A binder for this site on the glyoxalase-like domain-containing protein from Pseudomonadota had to cope with a chemically mixed surface. Its helices and adjoining loops presented leucines and alanines, which favour burial, among glutamines and arginines, whose polar ends are costly to bury without a partner. All structures and binding outcomes described here were computed, and none was measured.

The target sequence was: MSTQPKAGAVLFAKDVARLAAFYAQVLAVAPKHAHAEKVVIEAEDFLLVIHAIPPAAAATLEISAPPVLRENVPVKLFLPVRSLAQARLSTQQLGGGMKPADAEWSGPDFRACDGFDPEGNVVQFREVAREPALAS

The starting binder, a nanobody numbered sequentially along its chain, was: QVQLQESGGGLVQPGGSLRLSCAASGSTSLILAMGWYRQAPGKQRELVAAILSSGDTNYADSVKGRFTISRDNAKNTVYLQMNSLKPEDTAVYYCTAILLGVPGPYWGQGTQVTVSS

Modelled complex:
Amino acid sequence: MSTQPKAGAVLFAKDVARLAAFYAQVLAVAPKHAHAEKVVIEAEDFLLVIHAIPPAAAATLEISAPPVLRENVPVKLFLPVRSLAQARLSTQQLGGGMKPADAEWSGPDFRACDGFDPEGNVVQFREVAREPALAS
Amino acid sequence: QVQLQESGGGLVQPGGSLRLSCAASGSTSLILAMGWYRQAPGKQRELVAAILSSGDTNYADSVKGRFTISRDNAKNTVYLQMNSLKPEDTAVYYCTAILLGVPGPYWGQGTQVTVSS
């Protein structure tokens, strides 16, 4: 356990259960402290909290299928995934999505691709660059 | 772990209809969504339709208004009603299930749908 609190983010949701299921599945992390208004998804290096938006705001918010992407916001989360290819398939089935495989790009120690969750929040998924199976 | 059994594929004329079925067995309580992908020769797999455990549905643009996904909770079975079929719908259709805690979909073996005169 780290001697410091983990870095993290709060993601406000109209449908907490749906967004929590999306991120828990994509990140392959079992949710913690799940209840109607809040779910915690604690990865090894990061805390993601899915929190209900206030009811009055939720009542005025409509989310289409597919959602309208929230692209002009000043913050974008980077989230680790085991495989961009697997995440692409899972996100589509769960009501989100990812850019096509030819839009993937490489950083120093990862591959990345932007995607979105079922409420249209844009995130970047990063496949951690791993040593070949010899590192098991 | 789940197992998925598809049925209902076949040959049909343009404008016709087919209904695909997929029965899930095993750890079905962990299923977050079930759905269908399809793959035509030389193309990448593409999502056709999905139904979440909440009942919410999601469709590819190319099939909206023609295909309907539905679920029978008592049988852990999803259906894909495909109407107004076109030659471009020709593909192998795969049932899929998304489970909590598993990073990718489980896949059925696929069923061929051929739309041809």

In the starting model, the binder's CDR3 lay against target Gln25, Arg82 and the helix carrying Leu89 and Gln93, which framework Tyr37 also reached. In CDR2, Asp56 formed a salt bridge with target Arg18. Each mutant was made from the best design so far and compared with it.

With leucine 32 swapped to isoleucine, the predicted affinity stayed about where it was. In CDR1, Leu32 had rested against target Ala21 and Gln25, whereas Ile32 touched Ala21 and Leu94. Binder Tyr37 also lost its hydrogen bond to target Gln92. The equally hydrophobic isomer seemed to have traded one contact for another, and the starting design was retained.

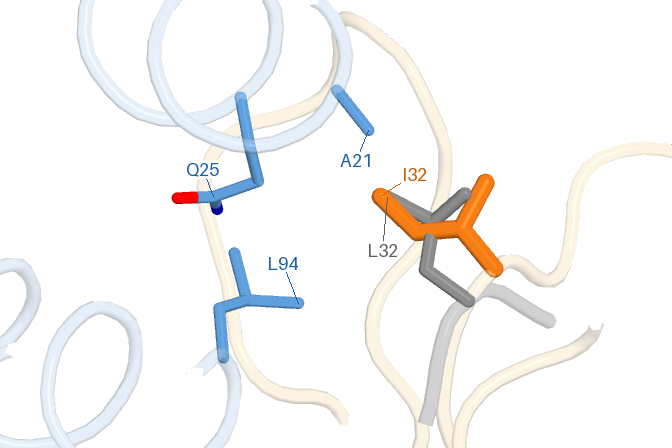
Leucine 32 to isoleucine, with the old side chain in gray, the new one in orange, and target Ala21, Gln25 and Leu94 in blue. Throughout, dashed lines are the polar contacts of just the one model drawn; the discussion ignores those that don't recur across predictions.

The next mutant combined leucine 32 to isoleucine with proline 103 to lysine, and modelled binding was greatly diminished. Pro103, in CDR3, had lain against target Arg82, but the mutant could not be placed reliably on the target. Since Ile32 alone had been neutral, suspicion fell on the lysine, which removed a rigid ring and would have brought a positive charge near an arginine.

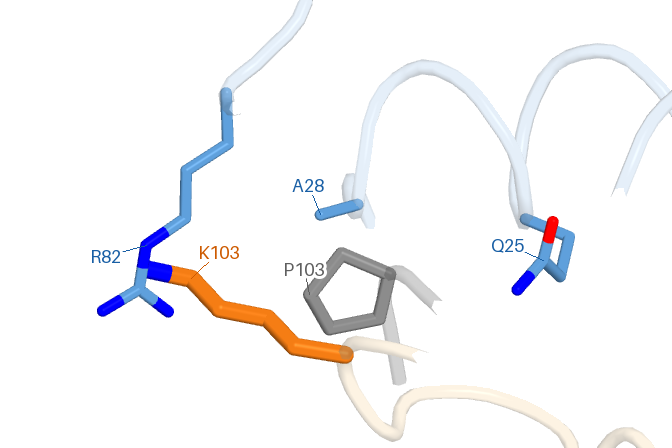
Proline 103 to lysine, laid onto the earlier design's pose, with target Gln25, Ala28 and Arg82.

The pairing of isoleucine 98 to leucine with proline 105 to methionine was predicted to enhance affinity. Both CDR3 positions kept their partners: target Gln25, Ser90, Gln93 and Leu94 for residue 98, and Leu89 for residue 105. Elsewhere, binder Leu100 gained contact with target Ala21, the Gly104 backbone hydrogen-bonded to Gln25, and Asn58 bonded to the backbone of Gln93, although Tyr37 lost its bond to Gln92. The loop appeared to have settled more closely, but this mutant could not apportion the credit. It became the best design so far.

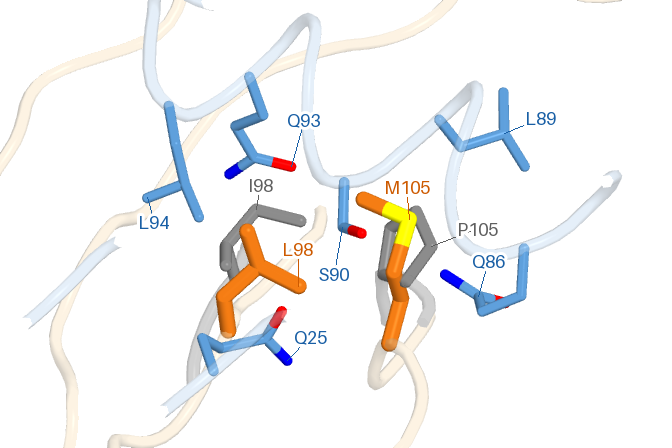
Isoleucine 98 to leucine and proline 105 to methionine, with target Gln25, Gln86, Leu89, Ser90, Gln93 and Leu94.

For leucine 98 back to isoleucine, the computed verdict was weaker binding. The side chain touched the same target residues, yet the Asn58 bond to the target's Gln93 backbone and the Leu100 contact with target Ala21 both disappeared. Because Met105 remained, this comparison isolated a contribution from Leu98, which was kept. Branching farther from the backbone may have let the neighbouring residues seat better.

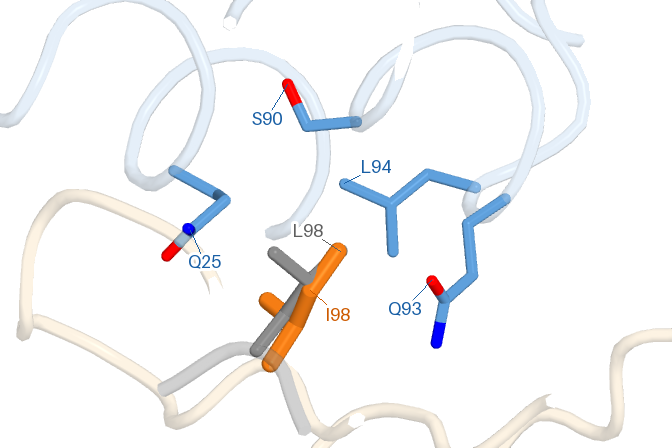
Leucine 98 to isoleucine, with target Gln25, Ser90, Gln93 and Leu94.

Under the combined swaps of leucine 32 to isoleucine and leucine 52 to glycine, interaction with the target was expected to be strongly disfavoured. Leu32 had by then been touching target Ala21, Gln25 and Leu94, while Leu52 in CDR2 only grazed Arg18 and Gln93. No dependable arrangement emerged for the mutant. Glycine may have left a cavity or loosened CDR2, although it was never tested alone.

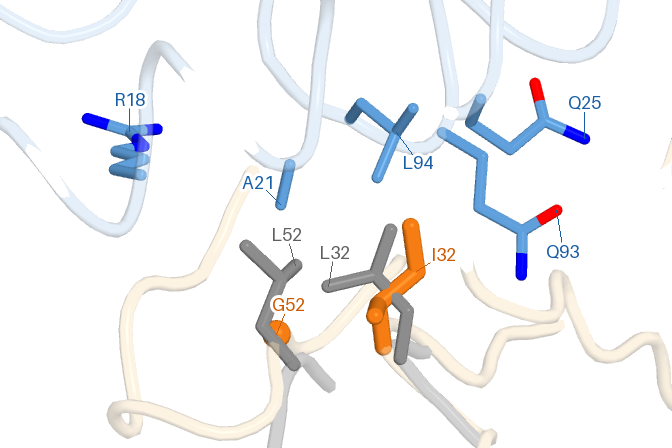
Leucine 32 to isoleucine and leucine 52 to glycine, with target Arg18, Ala21, Gln25, Gln93 and Leu94.

Proline 103 to valine probably brought a large loss in affinity, as judged from the prediction. The proline had nestled against target Ala28 and Arg82, and the mutant's position on the target was uncertain. Valine is uncharged and similar in size, so charge repulsion could not be a general explanation at this position. The proline's shape or its restraint of the backbone seemed more likely to matter.

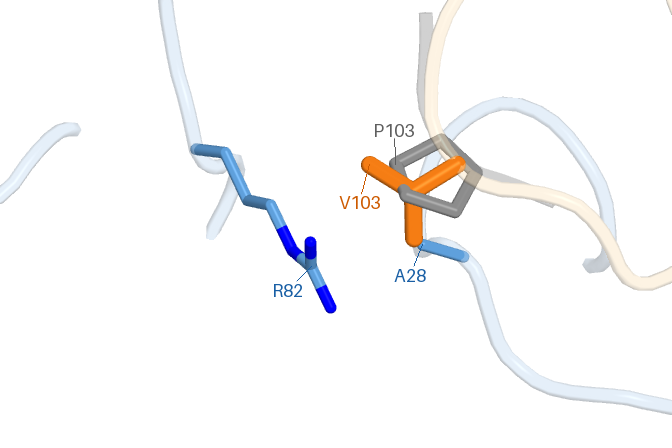
Proline 103 to valine, laid onto the earlier design's pose, with target Ala28 and Arg82.

With asparagine 58 changed to proline, the predicted affinity fell steeply. This CDR2 asparagine had hydrogen-bonded to the backbone of target Gln93, and no convincing complex was obtained without it. Proline cannot donate a hydrogen bond and may also have distorted the binder's strand.

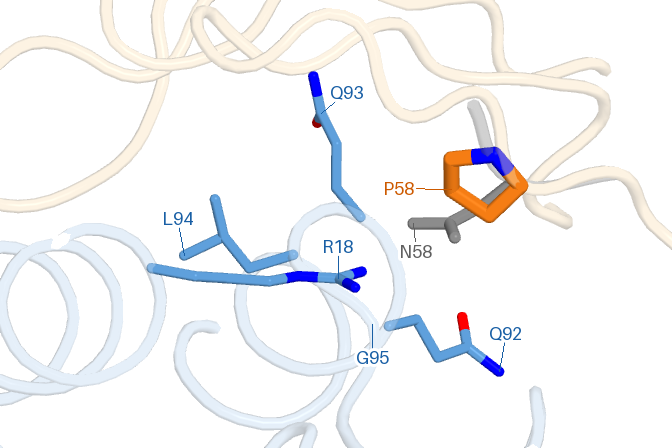
Asparagine 58 to proline, laid onto the earlier design's pose, with target Arg18, Gln92, Gln93, Leu94 and Gly95.

When glycine 101 to isoleucine was examined, modelled binding was severely reduced. Gly101 in CDR3 had only brushed target Ala24, Gln25 and the loop from Ala28 to Ala30, and the mutant found no well-defined placement. Light contact did not necessarily mean spare room: a branched side chain may have collided with the target or prevented a turn that glycine allowed.

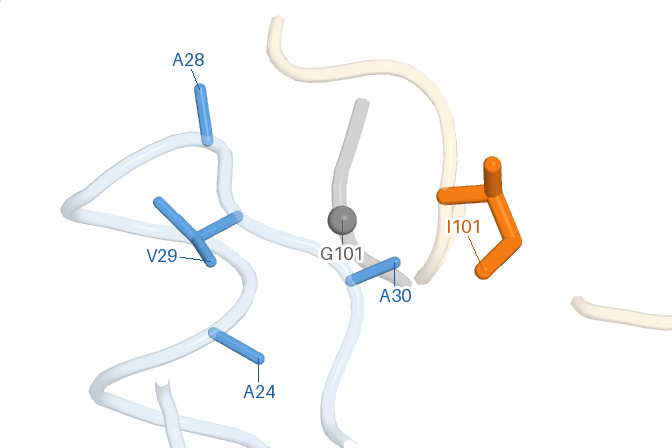
Glycine 101 to isoleucine, laid onto the earlier design's pose, with target Ala24, Ala28, Val29 and Ala30.

The swap of methionine 105 to tryptophan was predicted to lower affinity sharply. Met105 had leaned on target Leu89, whereas the mutant's binding mode could not be resolved. Although hydrophobic, the broad indole was plausibly too bulky for a space that had accepted proline and methionine.

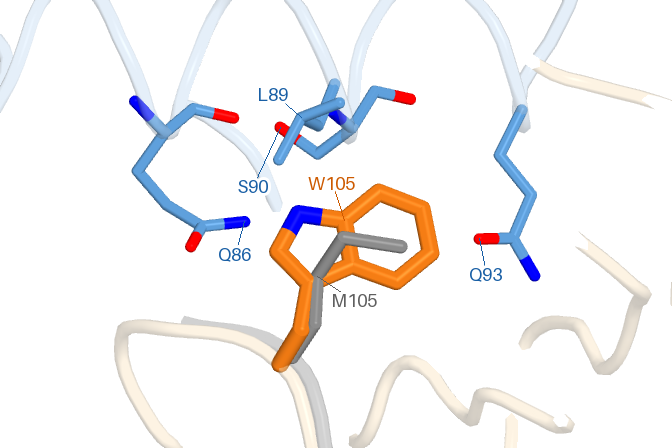
Methionine 105 to tryptophan, laid onto the earlier design's pose, with target Gln86, Leu89, Ser90 and Gln93.

For methionine 105 to phenylalanine, the computed verdict was much weaker binding. Again no trustworthy complex formed to replace the methionine's contact with target Leu89. That the smaller ring also failed suggested a poor fit for flat, rigid aromatics against this part of the helix.

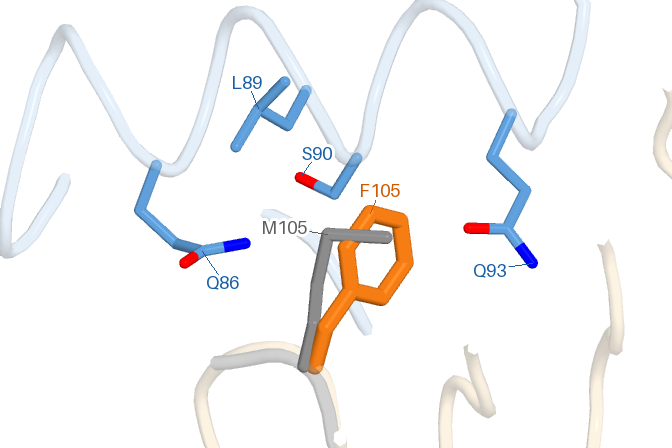
Methionine 105 to phenylalanine, laid onto the earlier design's pose, with target Gln86, Leu89, Ser90 and Gln93.

Under leucine 32 to proline together with leucine 99 to proline, the interaction was expected to be heavily disfavoured. Leu32 had covered target Ala21, Gln25 and Leu94, while Leu99 in CDR3 scarcely reached Gln25. The mutant could not be positioned with any certainty. Either proline might have bent its loop out of register, and their effects could not be separated.

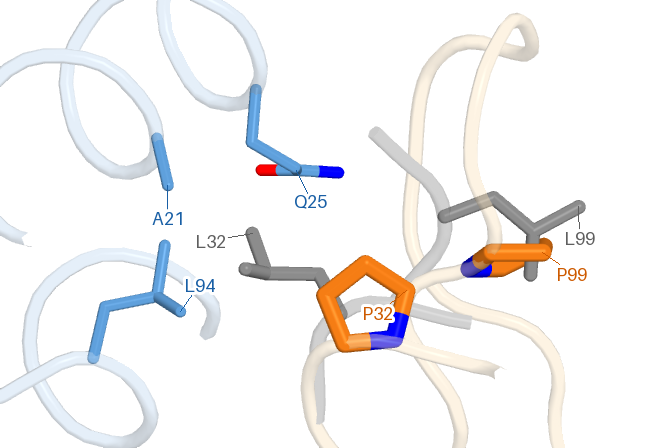
Leucine 32 to proline and leucine 99 to proline, with target Ala21, Gln25 and Leu94.

Alanine 33 to serine probably brought a gain in affinity, as judged from the prediction. Ala33 in CDR1 had simply abutted target Gln93, and serine kept that contact while adding a hydrogen bond. Binder Asn58 meanwhile moved its bond from the backbone of target Gln93 to that of Gln92. The hydroxyl apparently gave the glutamine a polar partner for very little added bulk. This mutant, which retained Leu98 and Met105, became the best design so far.

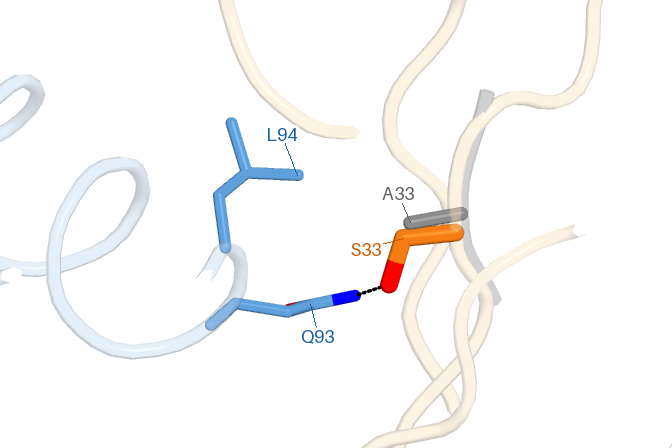
Alanine 33 to serine, with target Gln93 and Leu94.

With valine 102 replaced by proline, the predicted affinity fell. The Val102 backbone in CDR3 had hydrogen-bonded to target Gln25, but Pro102 made no lasting contact. Binder Pro103 picked up target Val29 and Ala30, while Leu32 lost Gln25. Proline lacks a backbone amide hydrogen and restricts the chain, either of which could have disrupted the arrangement around that glutamine.

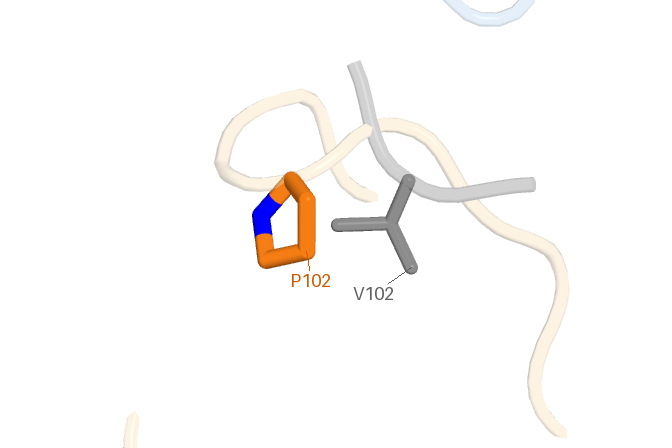
Valine 102 to proline, with no target residue close enough to be drawn.

When serine 33 to histidine was examined, modelled binding was greatly diminished. Ser33 had both touched and hydrogen-bonded to target Gln93, and the mutant yielded no reliable complex. Histidine can also form hydrogen bonds, so its size was the likelier problem where alanine and serine had fitted.

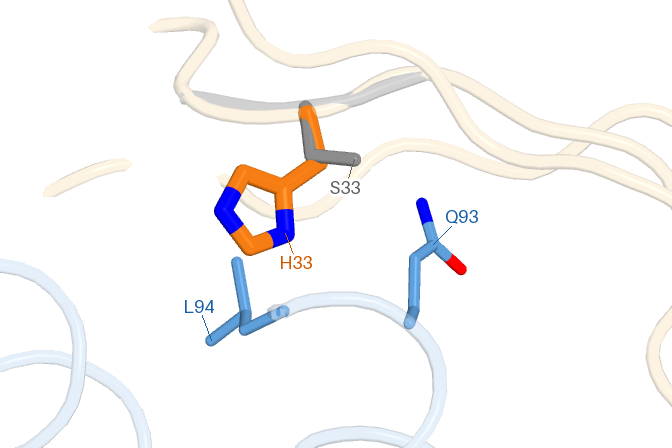
Serine 33 to histidine, laid onto the earlier design's pose, with target Gln93 and Leu94.

The swap of proline 103 to glycine was predicted to lower affinity substantially. Where proline had pressed against target Ala28 and Arg82, glycine only skimmed Gln25 and Ala28. Lysine, valine and glycine differ widely in size and charge, but all lack the ring, which supported the inference that it shaped both the loop and the contact.

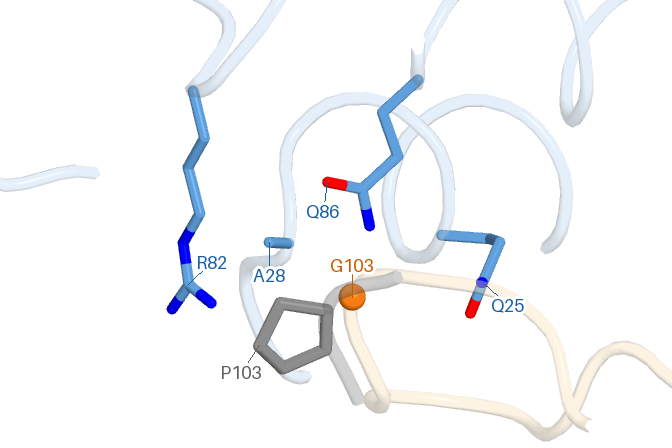
Proline 103 to glycine, with target Gln25, Ala28, Arg82 and Gln86.

For leucine 32 to isoleucine, now alongside Ser33, Leu98 and Met105, the computed verdict was improved binding. Both isomers touched target Ala21, Gln25 and Leu94, so the contacts did not explain the gain. The same swap had been neutral in the starting design, suggesting that its value depended on its surroundings. It was carried forward.

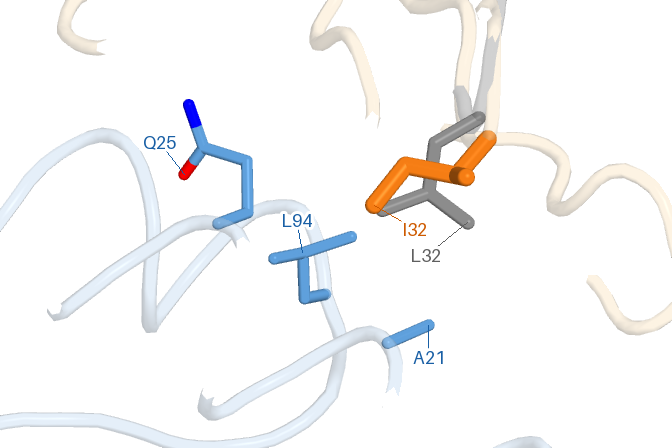
Leucine 32 to isoleucine in the Ser33 background, with target Ala21, Gln25 and Leu94.

This mutant was the best design overall, carrying Ile32, Ser33, Leu98 and Met105. Its interface was modelled with confidence, and it was predicted to bind far better than the starting nanobody.

Its sequence was: QVQLQESGGGLVQPGGSLRLSCAASGSTSLIISMGWYRQAPGKQRELVAAILSSGDTNYADSVKGRFTISRDNAKNTVYLQMNSLKPEDTAVYYCTALLLGVPGMYWGQGTQVTVSS

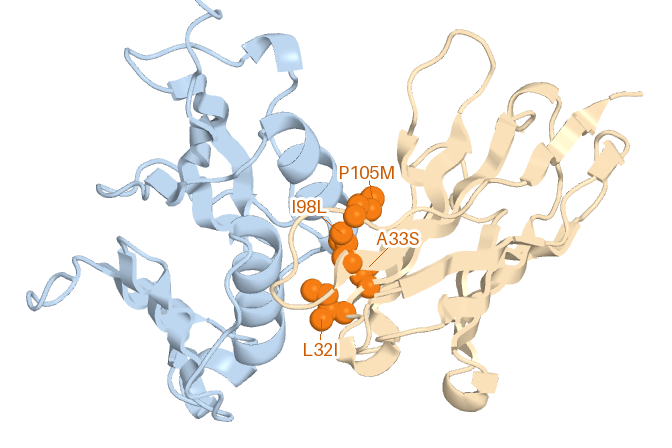
The whole final complex, with the target in pale blue, the binder in pale orange and the side chains that differ from the start as orange spheres.

Taken together, the predictions favoured aliphatic binder side chains against the target's helices: isoleucine at 32 over Ala21, Gln25 and Leu94, leucine at 98 between Gln25 and the Gln93 helix, and methionine at 105 beside Leu89. They also favoured well-placed polar partners, with binder Ser33 and Thr96 bonding to target Gln93, and the backbone at 102 and 104 bonding to Gln25. Binder Tyr37 and Asn58 held the target backbone at Leu89 and Gln92, while Asp56 paired with Arg18, although Tyr37, Asp56 and Thr96 were never varied. In CDR3, the models preferred to keep glycine at 101 and proline at 103. They argued against aromatic rings at 33 and 105, against proline at 58 or 102, and, less certainly because the swaps were paired, against glycine at 52 and proline at 32 or 99.